User: The target is an SRPBCC family protein from Actinomycetes.

Target sequence: MRLRRRAVPEPVRHRDSLLPGERVLAWATLPRAGRARSYAVATQRALHAEVLPTGRVPWDAVVRASWDEPWLDVLVDVAGAGRRRVRLELTEPGEVPVVVRERVNASIVVAQRVELRDNAGARLVGRRGSDDGVLRWDVVFDAGLDPQDPMLRDLAEAALAELRSGWGV

Starting minibinder: MKKLRIVAVDENGKEYTFDMPIDDHDLQYDFIYFKAEDGEYYALYNNKREPVLIKYDEDGNEAKTYKIISAEVVQ

Computed backbone of the complex, before any changes:
Amino acid sequence: MRLRRRAVPEPVRHRDSLLPGERVLAWATLPRAGRARSYAVATQRALHAEVLPTGRVPWDAVVRASWDEPWLDVLVDVAGAGRRRVRLELTEPGEVPVVVRERVNASIVVAQRVELRDNAGARLVGRRGSDDGVLRWDVVFDAGLDPQDPMLRDLAEAALAELRSGWGV
Amino acid sequence: MKKLRIVAVDENGKEYTFDMPIDDHDLQYDFIYFKAEDGEYYALYNNKREPVLIKYDEDGNEAKTYKIISAEVVQ
């Protein structure tokens, strides 16, 4: 028997950031800050940790995640605030890295590389919102390009509009 | 909303049927903790050999354990 039952810690069971209908799939112990125990919690809808924006990031807002024990690195896209890299040390990771990988991958419904101009490209990504089911689109420019360049933004928006029309949105 | 219909037995052999707010995508995970429609909290340990359903009390202790006999996704 591979599975070992663990008591669900009180801070995980009663976490204020849990929304109605969220189901806890895994939790991990974080380093203690002072006397309070800290946990990262993965649900079917979101990653929860105090260091994350608002303490909770839905899976569709996680652009990329990587696990290199004991570090869980997540790149999150906070609406109106841009991208933020959050690095979590999981002293007892449990199944959190596995759940994070699966849920982030599952949020992506389409990804397509496009050439915008002269060796300048981008990846267009459509993600389904884990909370609301809404399809959201993102553009990831090639390394070395200025993502604030108005011409690149205009070209990417045109390419994205064409892709979205194929998805009926 | 899809639900999981669980038939399970307690330690005395009494059989129960539960309709739980778990969909088939959740079944890929070994552990699922959730609030059921009866207002109580449960965990499903999806061990392929001996899957169990655990009911928790108000203090978060394991109050009762059921041995799962079958589970079927229903609408």

All structures and binding outcomes here are computed predictions, and none comes from an assay.

What does the mutation I32M, on the binder's third strand, do in the first round?

Reply: Predicted affinity rises sharply, and this variant becomes the incumbent. Binder Ile32 rests against target Arg23 and Leu25, while Met32 touches only Leu25. Elsewhere, binder Asp23 gains a salt bridge to target Arg103, binder His25 meets target Ala106, and binder Gly60 makes a backbone hydrogen bond to target Arg13, though binder Tyr29 leaves target Leu25 and Val99. The flexible, unbranched methionine may let the wider interface settle differently.

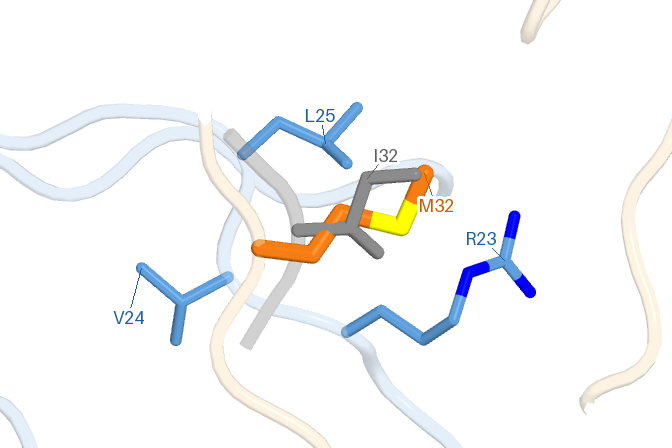
I32M beside target Arg23, Val24 and Leu25, with the old side chain gray, the new one orange and target residues blue. Only one of the repeated predictions is pictured each time, with dashes for its possible hydrogen bonds; some don't hold up in repeat predictions, and the text doesn't count them.

User: With Met32 in place, what about Y56E on the fifth strand?

Reply: The calculation strongly disfavors it. Binder Tyr56 lies against target Arg13, and with glutamate there the binder has no reliably predicted placement. An acid could in principle pair with arginine, but this site seems to prefer a broad aromatic ring.

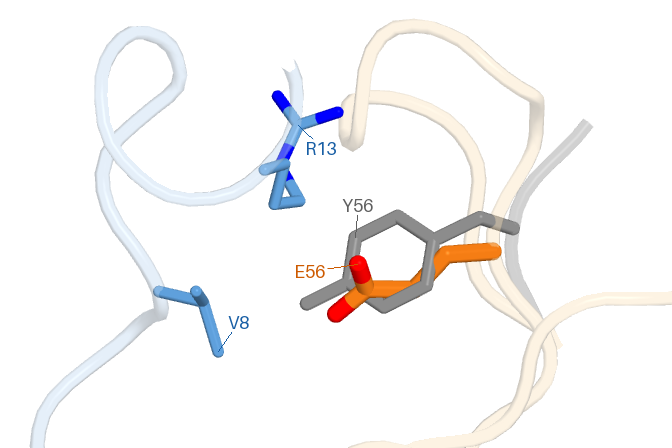
Y56E overlaid on the earlier design's pose, near target Val8 and Arg13.

User: How does the loop mutation H25D fare?

Reply: The modelled interaction gets much weaker. Binder His25 touches target Ala106, whereas Asp25 forms a salt bridge with target Arg103. Binder Tyr29 also regains target Leu25 and Val99 and hydrogen-bonds to target Glu102. These gains do not explain the decline, and they show that a new charge pair need not improve a design.

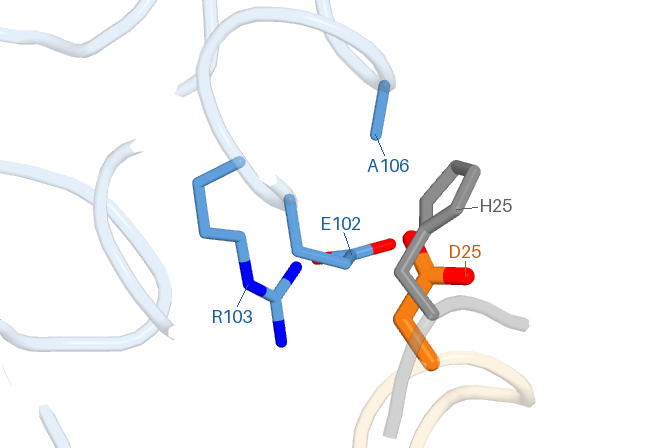
H25D with target Glu102, Arg103 and Ala106.

User: What if D23E, in the same loop, comes together with Y45L on the fourth strand?

Reply: The pair is predicted to destabilize the complex severely. In the incumbent, binder Asp23 pairs with target Arg103, while binder Tyr45 lies along target Arg5 and Arg6 and hydrogen-bonds to the latter's backbone. Leucine's side chain cannot make that bond, and glutamate lengthens the acid's reach. No dependable pose emerges, and this round cannot divide the blame.

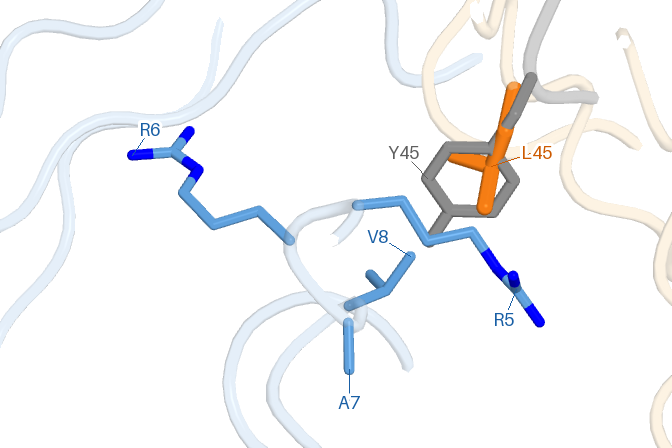
Y45L superimposed on the earlier design's pose, with target Arg5, Arg6, Ala7 and Val8.

User: And G60E, in the loop after the fifth strand?

Reply: Predicted affinity falls. The backbone hydrogen bond from binder Gly60 to target Arg13 disappears, and Glu60 finds no lasting partner. Binder Asn61 bonds to that arginine instead, and binder Tyr29 recovers target Leu25 and Val99. The loop may prefer a backbone shape that glycine adopts most easily.

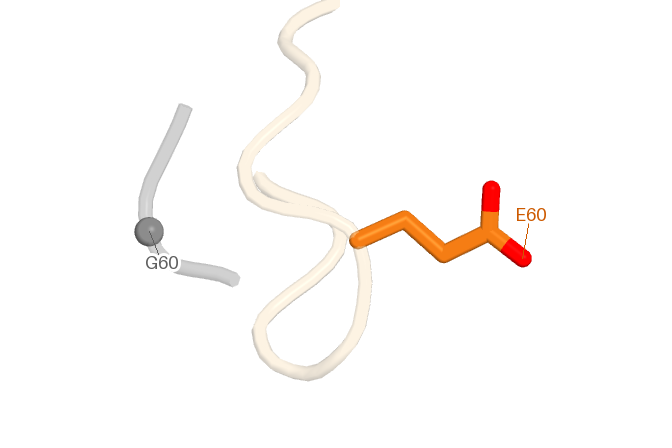
G60E, with the old binder laid onto the new pose and no target residue near enough to draw.

User: What happens with F31Y on the third strand?

Reply: It is heavily disfavored by the calculation. Binder Phe31 nestles among target Val8, Val24, Leu25 and Trp27, while the tyrosine variant cannot be placed with confidence. Tyrosine adds only a hydroxyl, so the likely problem is crowding, or the cost of burying a polar group in a hydrophobic patch.

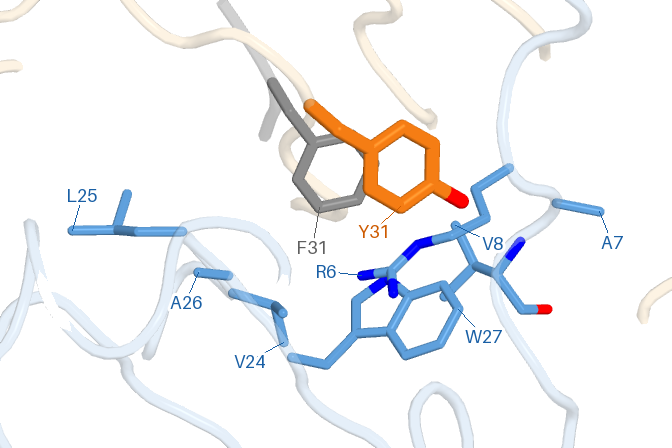
F31Y on the earlier design's pose, among target Arg6, Ala7, Val8, Val24, Leu25, Ala26 and Trp27.

User: How about Y33E, further along that strand?

Reply: Predicted affinity drops steeply. Binder Tyr33 leans on target Arg13 and Val24, and its backbone hydrogen-bonds to that of Val24, as paired strands do. The glutamate variant yields no trustworthy pose. Its backbone could still make the bond, but losing the ring probably removes packing that supports the pairing.

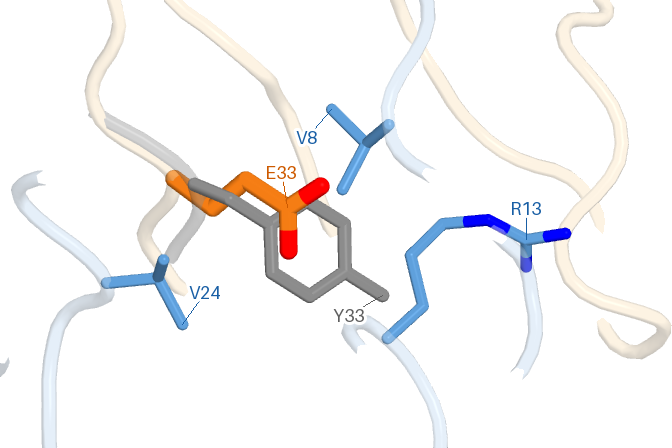
Y33E overlaid on the earlier design's pose, beside target Val8, Arg13 and Val24.

User: What does Y45M do on its own?

Reply: The modelled interaction becomes far weaker, with no well-defined binding arrangement. Methionine offers neither the flat ring that binder Tyr45 sets against target Arg5 and Arg6 nor a hydroxyl for the Arg6 backbone. Either feature may matter, and a nonpolar chain alone appears insufficient.

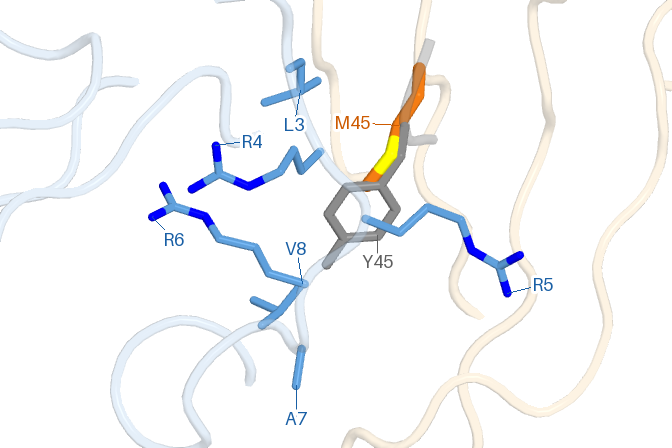
Y45M alongside the target stretch from Leu3 to Val8.

User: What about D26W, in the loop before the third strand?

Reply: It is predicted to destabilize the complex greatly, so the incumbent still carries only I32M. Binder Asp26 forms salt bridges with target Arg23 and Arg103, and with tryptophan the binder's position becomes uncertain. A small acid plausibly suits these positive neighbors, although lost charge and added bulk cannot be separated here.

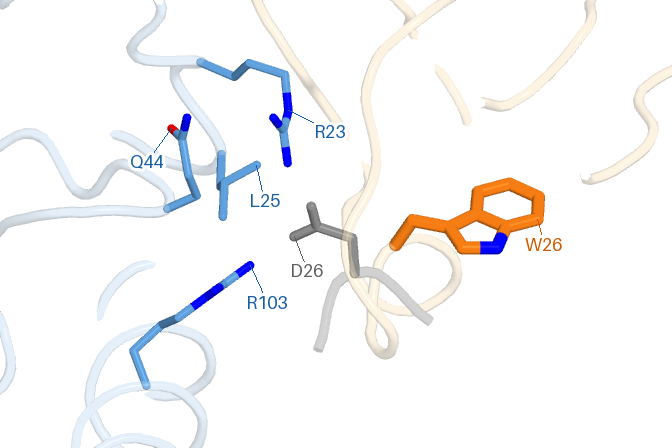
D26W placed on the earlier design's pose, with target Arg23, Leu25, Gln44 and Arg103.

User: How does F34Y, on the third strand, compare?

Reply: The modelled interaction gets stronger, and F34Y joins I32M in the incumbent. Both the old and new rings rest on target Arg23, and binder Arg49 gains contact with target Arg2. A hydroxyl may be easier to accommodate beside arginine than in the hydrophobic patch around binder Phe31, though no new hydrogen bond appears to explain the gain.

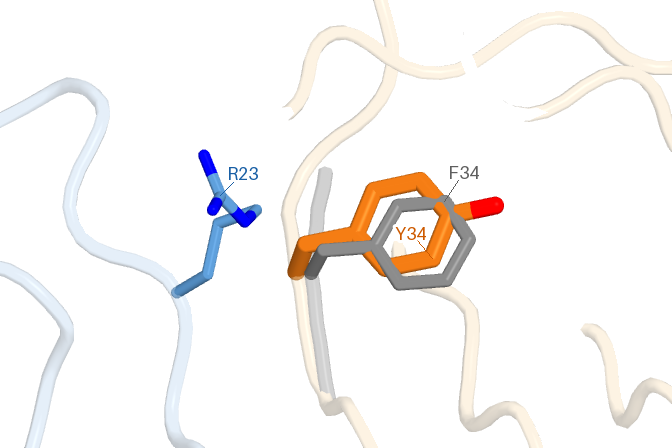
F34Y next to target Arg23.

User: This round combines E58D in a loop with A71T on the sixth strand. What follows?

Reply: Predicted affinity rises, and both mutations are carried forward. Neither position holds a persistent target contact before or after. Elsewhere, binder Asp23 gains a salt bridge to target Arg23, binder Met32 touches that same arginine, and binder Tyr29 hydrogen-bonds to target Arg103, while binder Arg49 leaves target Arg2. The effect looks indirect, and neither mutation can be credited alone.

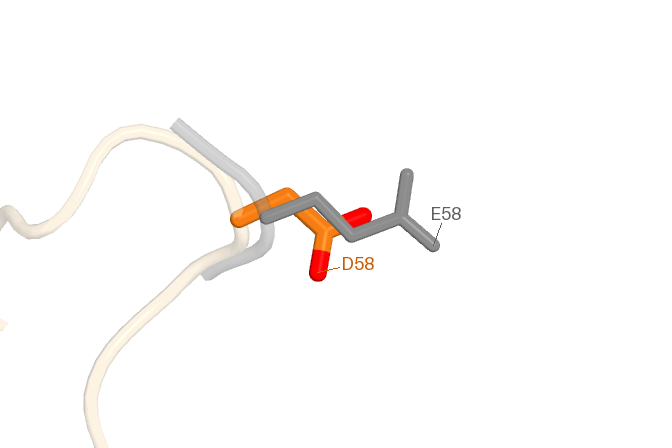
E58D, with no target residue close enough to show.

User: What does F31Y do in this new incumbent?

Reply: The calculation again disfavors it strongly. Binder Phe31 still sits against target Val8, Val24, Leu25 and Trp27, and tyrosine again leaves the pose unresolved. The same result in two backgrounds suggests that this patch tolerates the hydroxyl poorly.

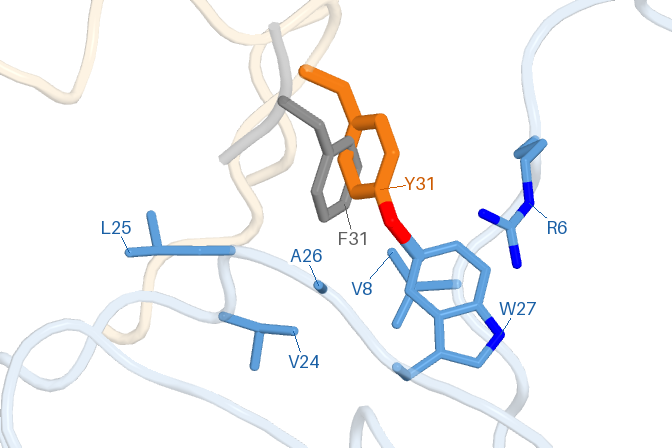
F31Y with target Arg6, Val8, Val24, Leu25, Ala26 and Trp27.

User: And D23E by itself?

Reply: There is a large fall in predicted affinity. Binder Asp23 bridges target Arg23 and Arg103, but Glu23 keeps only Arg103. Since the charge is unchanged, geometry is the likely cause: an extra methylene may carry the carboxylate away from the spot where it can reach both.

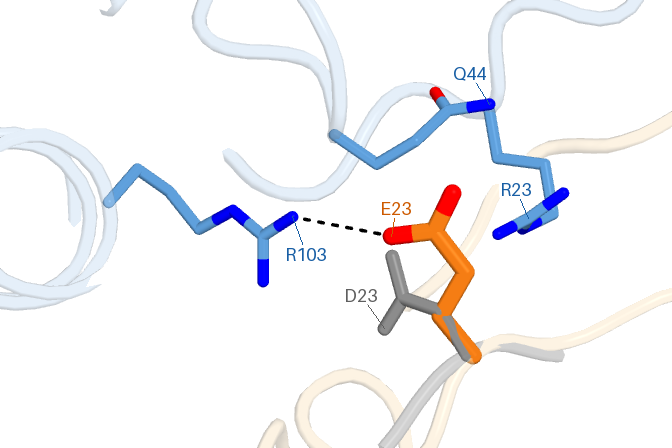
D23E near target Arg23, Gln44 and Arg103.

User: What is the outcome for G60Q?

Reply: The modelled interaction weakens. Binder Gln60 retains the backbone hydrogen bond to target Arg13, and it also touches and hydrogen-bonds to target His14, so the contacts do not account for the loss. With glutamate also disfavored, a loop preference for glycine remains a reasonable inference.

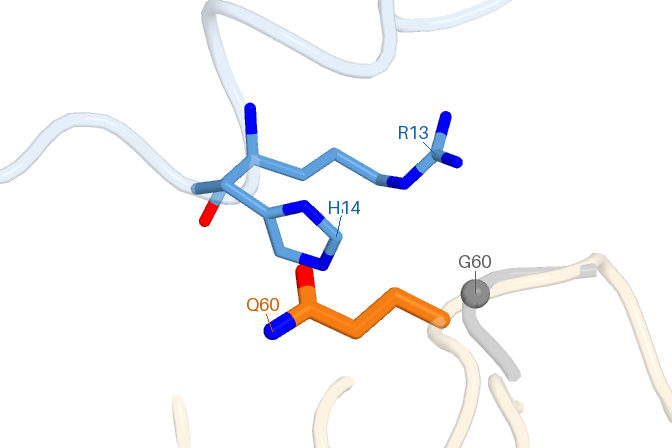
G60Q beside target Arg13 and His14.

User: What if M32I restores the starting residue at that position?

Reply: The reversal is predicted to destabilize the complex substantially. Methionine and isoleucine both contact target Arg23 and Leu25 here, so their partners do not explain the difference. The result agrees with the first round and may reflect a poorer fit for isoleucine, which branches close to the backbone.

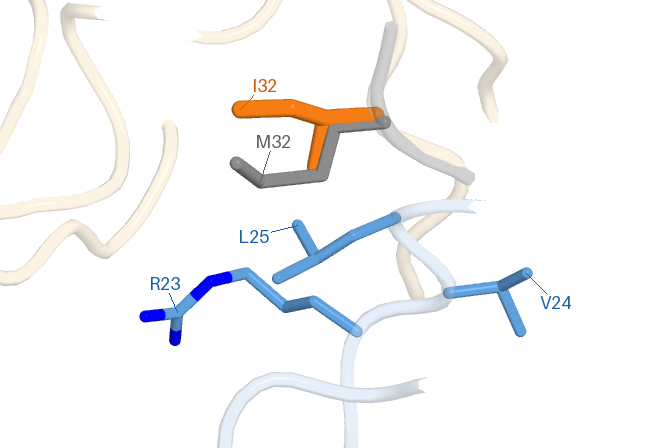
M32I with target Arg23, Val24 and Leu25.

User: How do F31M and Y45E perform together?

Reply: Predicted affinity falls a long way, and no convincing pose is found. Binder position 31 loses the ring that fills the target's hydrophobic patch, while position 45 loses the tyrosine that engages target Arg5 and Arg6. Both sites are sensitive in other rounds, but neither of these mutations is tested alone.

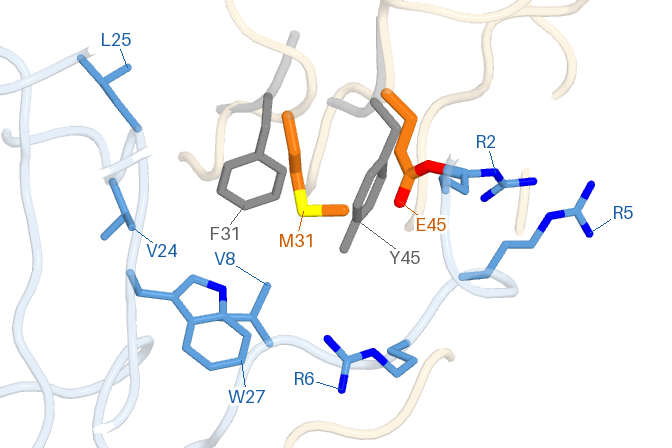
F31M and Y45E with target Arg2, Arg5, Arg6, Val8, Val24, Leu25 and Trp27.

User: What about the loop mutations H25E and R49D together?

Reply: The calculation disfavors the pair. Binder His25 hydrogen-bonds to target Glu102 and touches Ala106, whereas Glu25 keeps no stable contact. Binder position 49 has none either way. Binder Asp23 and Asp26 also lose their salt bridges to target Arg23, and binder Tyr29 leaves target Leu25. Repulsion from target Glu102 would fit both acids tried at position 25, but R49D may contribute too.

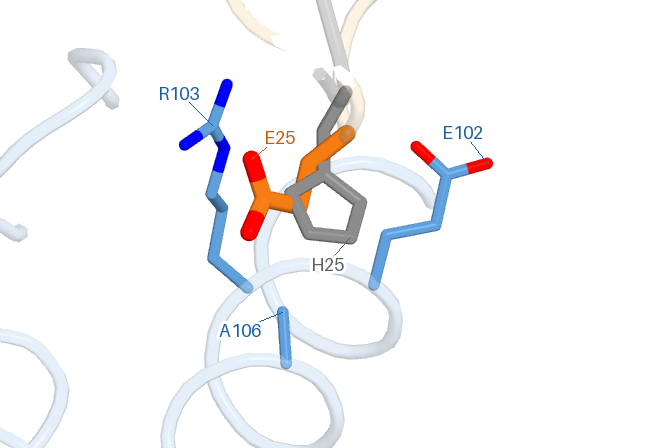
H25E near target Glu102, Arg103 and Ala106.

User: Which design ranks highest overall?

Reply: The incumbent carrying I32M, F34Y, E58D and A71T does. Its predicted affinity is far above that of the start, and its interface is modelled with confidence.

Final sequence: MKKLRIVAVDENGKEYTFDMPIDDHDLQYDFMYYKAEDGEYYALYNNKREPVLIKYDDDGNEAKTYKIISTEVVQ

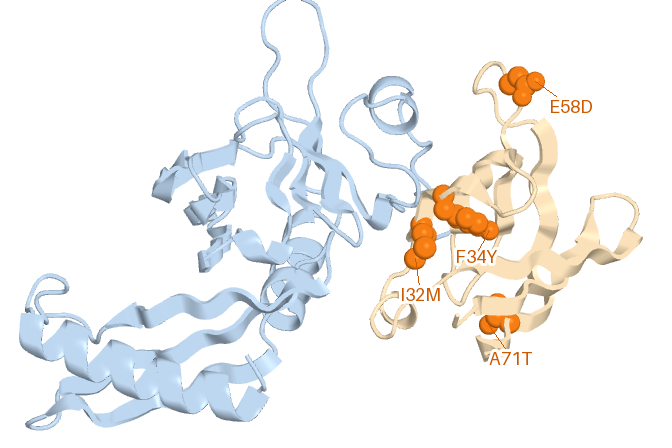
The whole final complex, with the target pale blue, the binder pale orange and side chains that differ from the start as orange spheres.

User: What does this target want from a binder?

Reply: The predictions favor an interface centered on the binder's third strand. There, Phe31 supplies a nonpolar ring for target Val8, Val24, Leu25 and Trp27, and Met32 offers a flexible chain to target Arg23 and Leu25. Binder Tyr33 combines ring packing with backbone pairing to target Val24, and binder Tyr34 is preferred over phenylalanine against target Arg23.

Around that core, the target's arginines are met by both rings and short acids. The calculation favors binder Tyr45 against target Arg5 and Arg6, binder Tyr56 against target Arg13, and binder Asp23 and Asp26 paired with target Arg23 and Arg103. It also favors keeping His25 and Gly60 in the binder's loops.

On the binder, the predictions argue against a hydroxyl on the ring at 31, isoleucine at 32, methionine at 45, a longer acid at 23, tryptophan at 26, and glutamate or glutamine at 60. Although the target surface is rich in arginine, acids in place of binder His25, Tyr33 or Tyr56 are strongly disfavored, which suggests that side-chain shape matters here alongside complementary charge.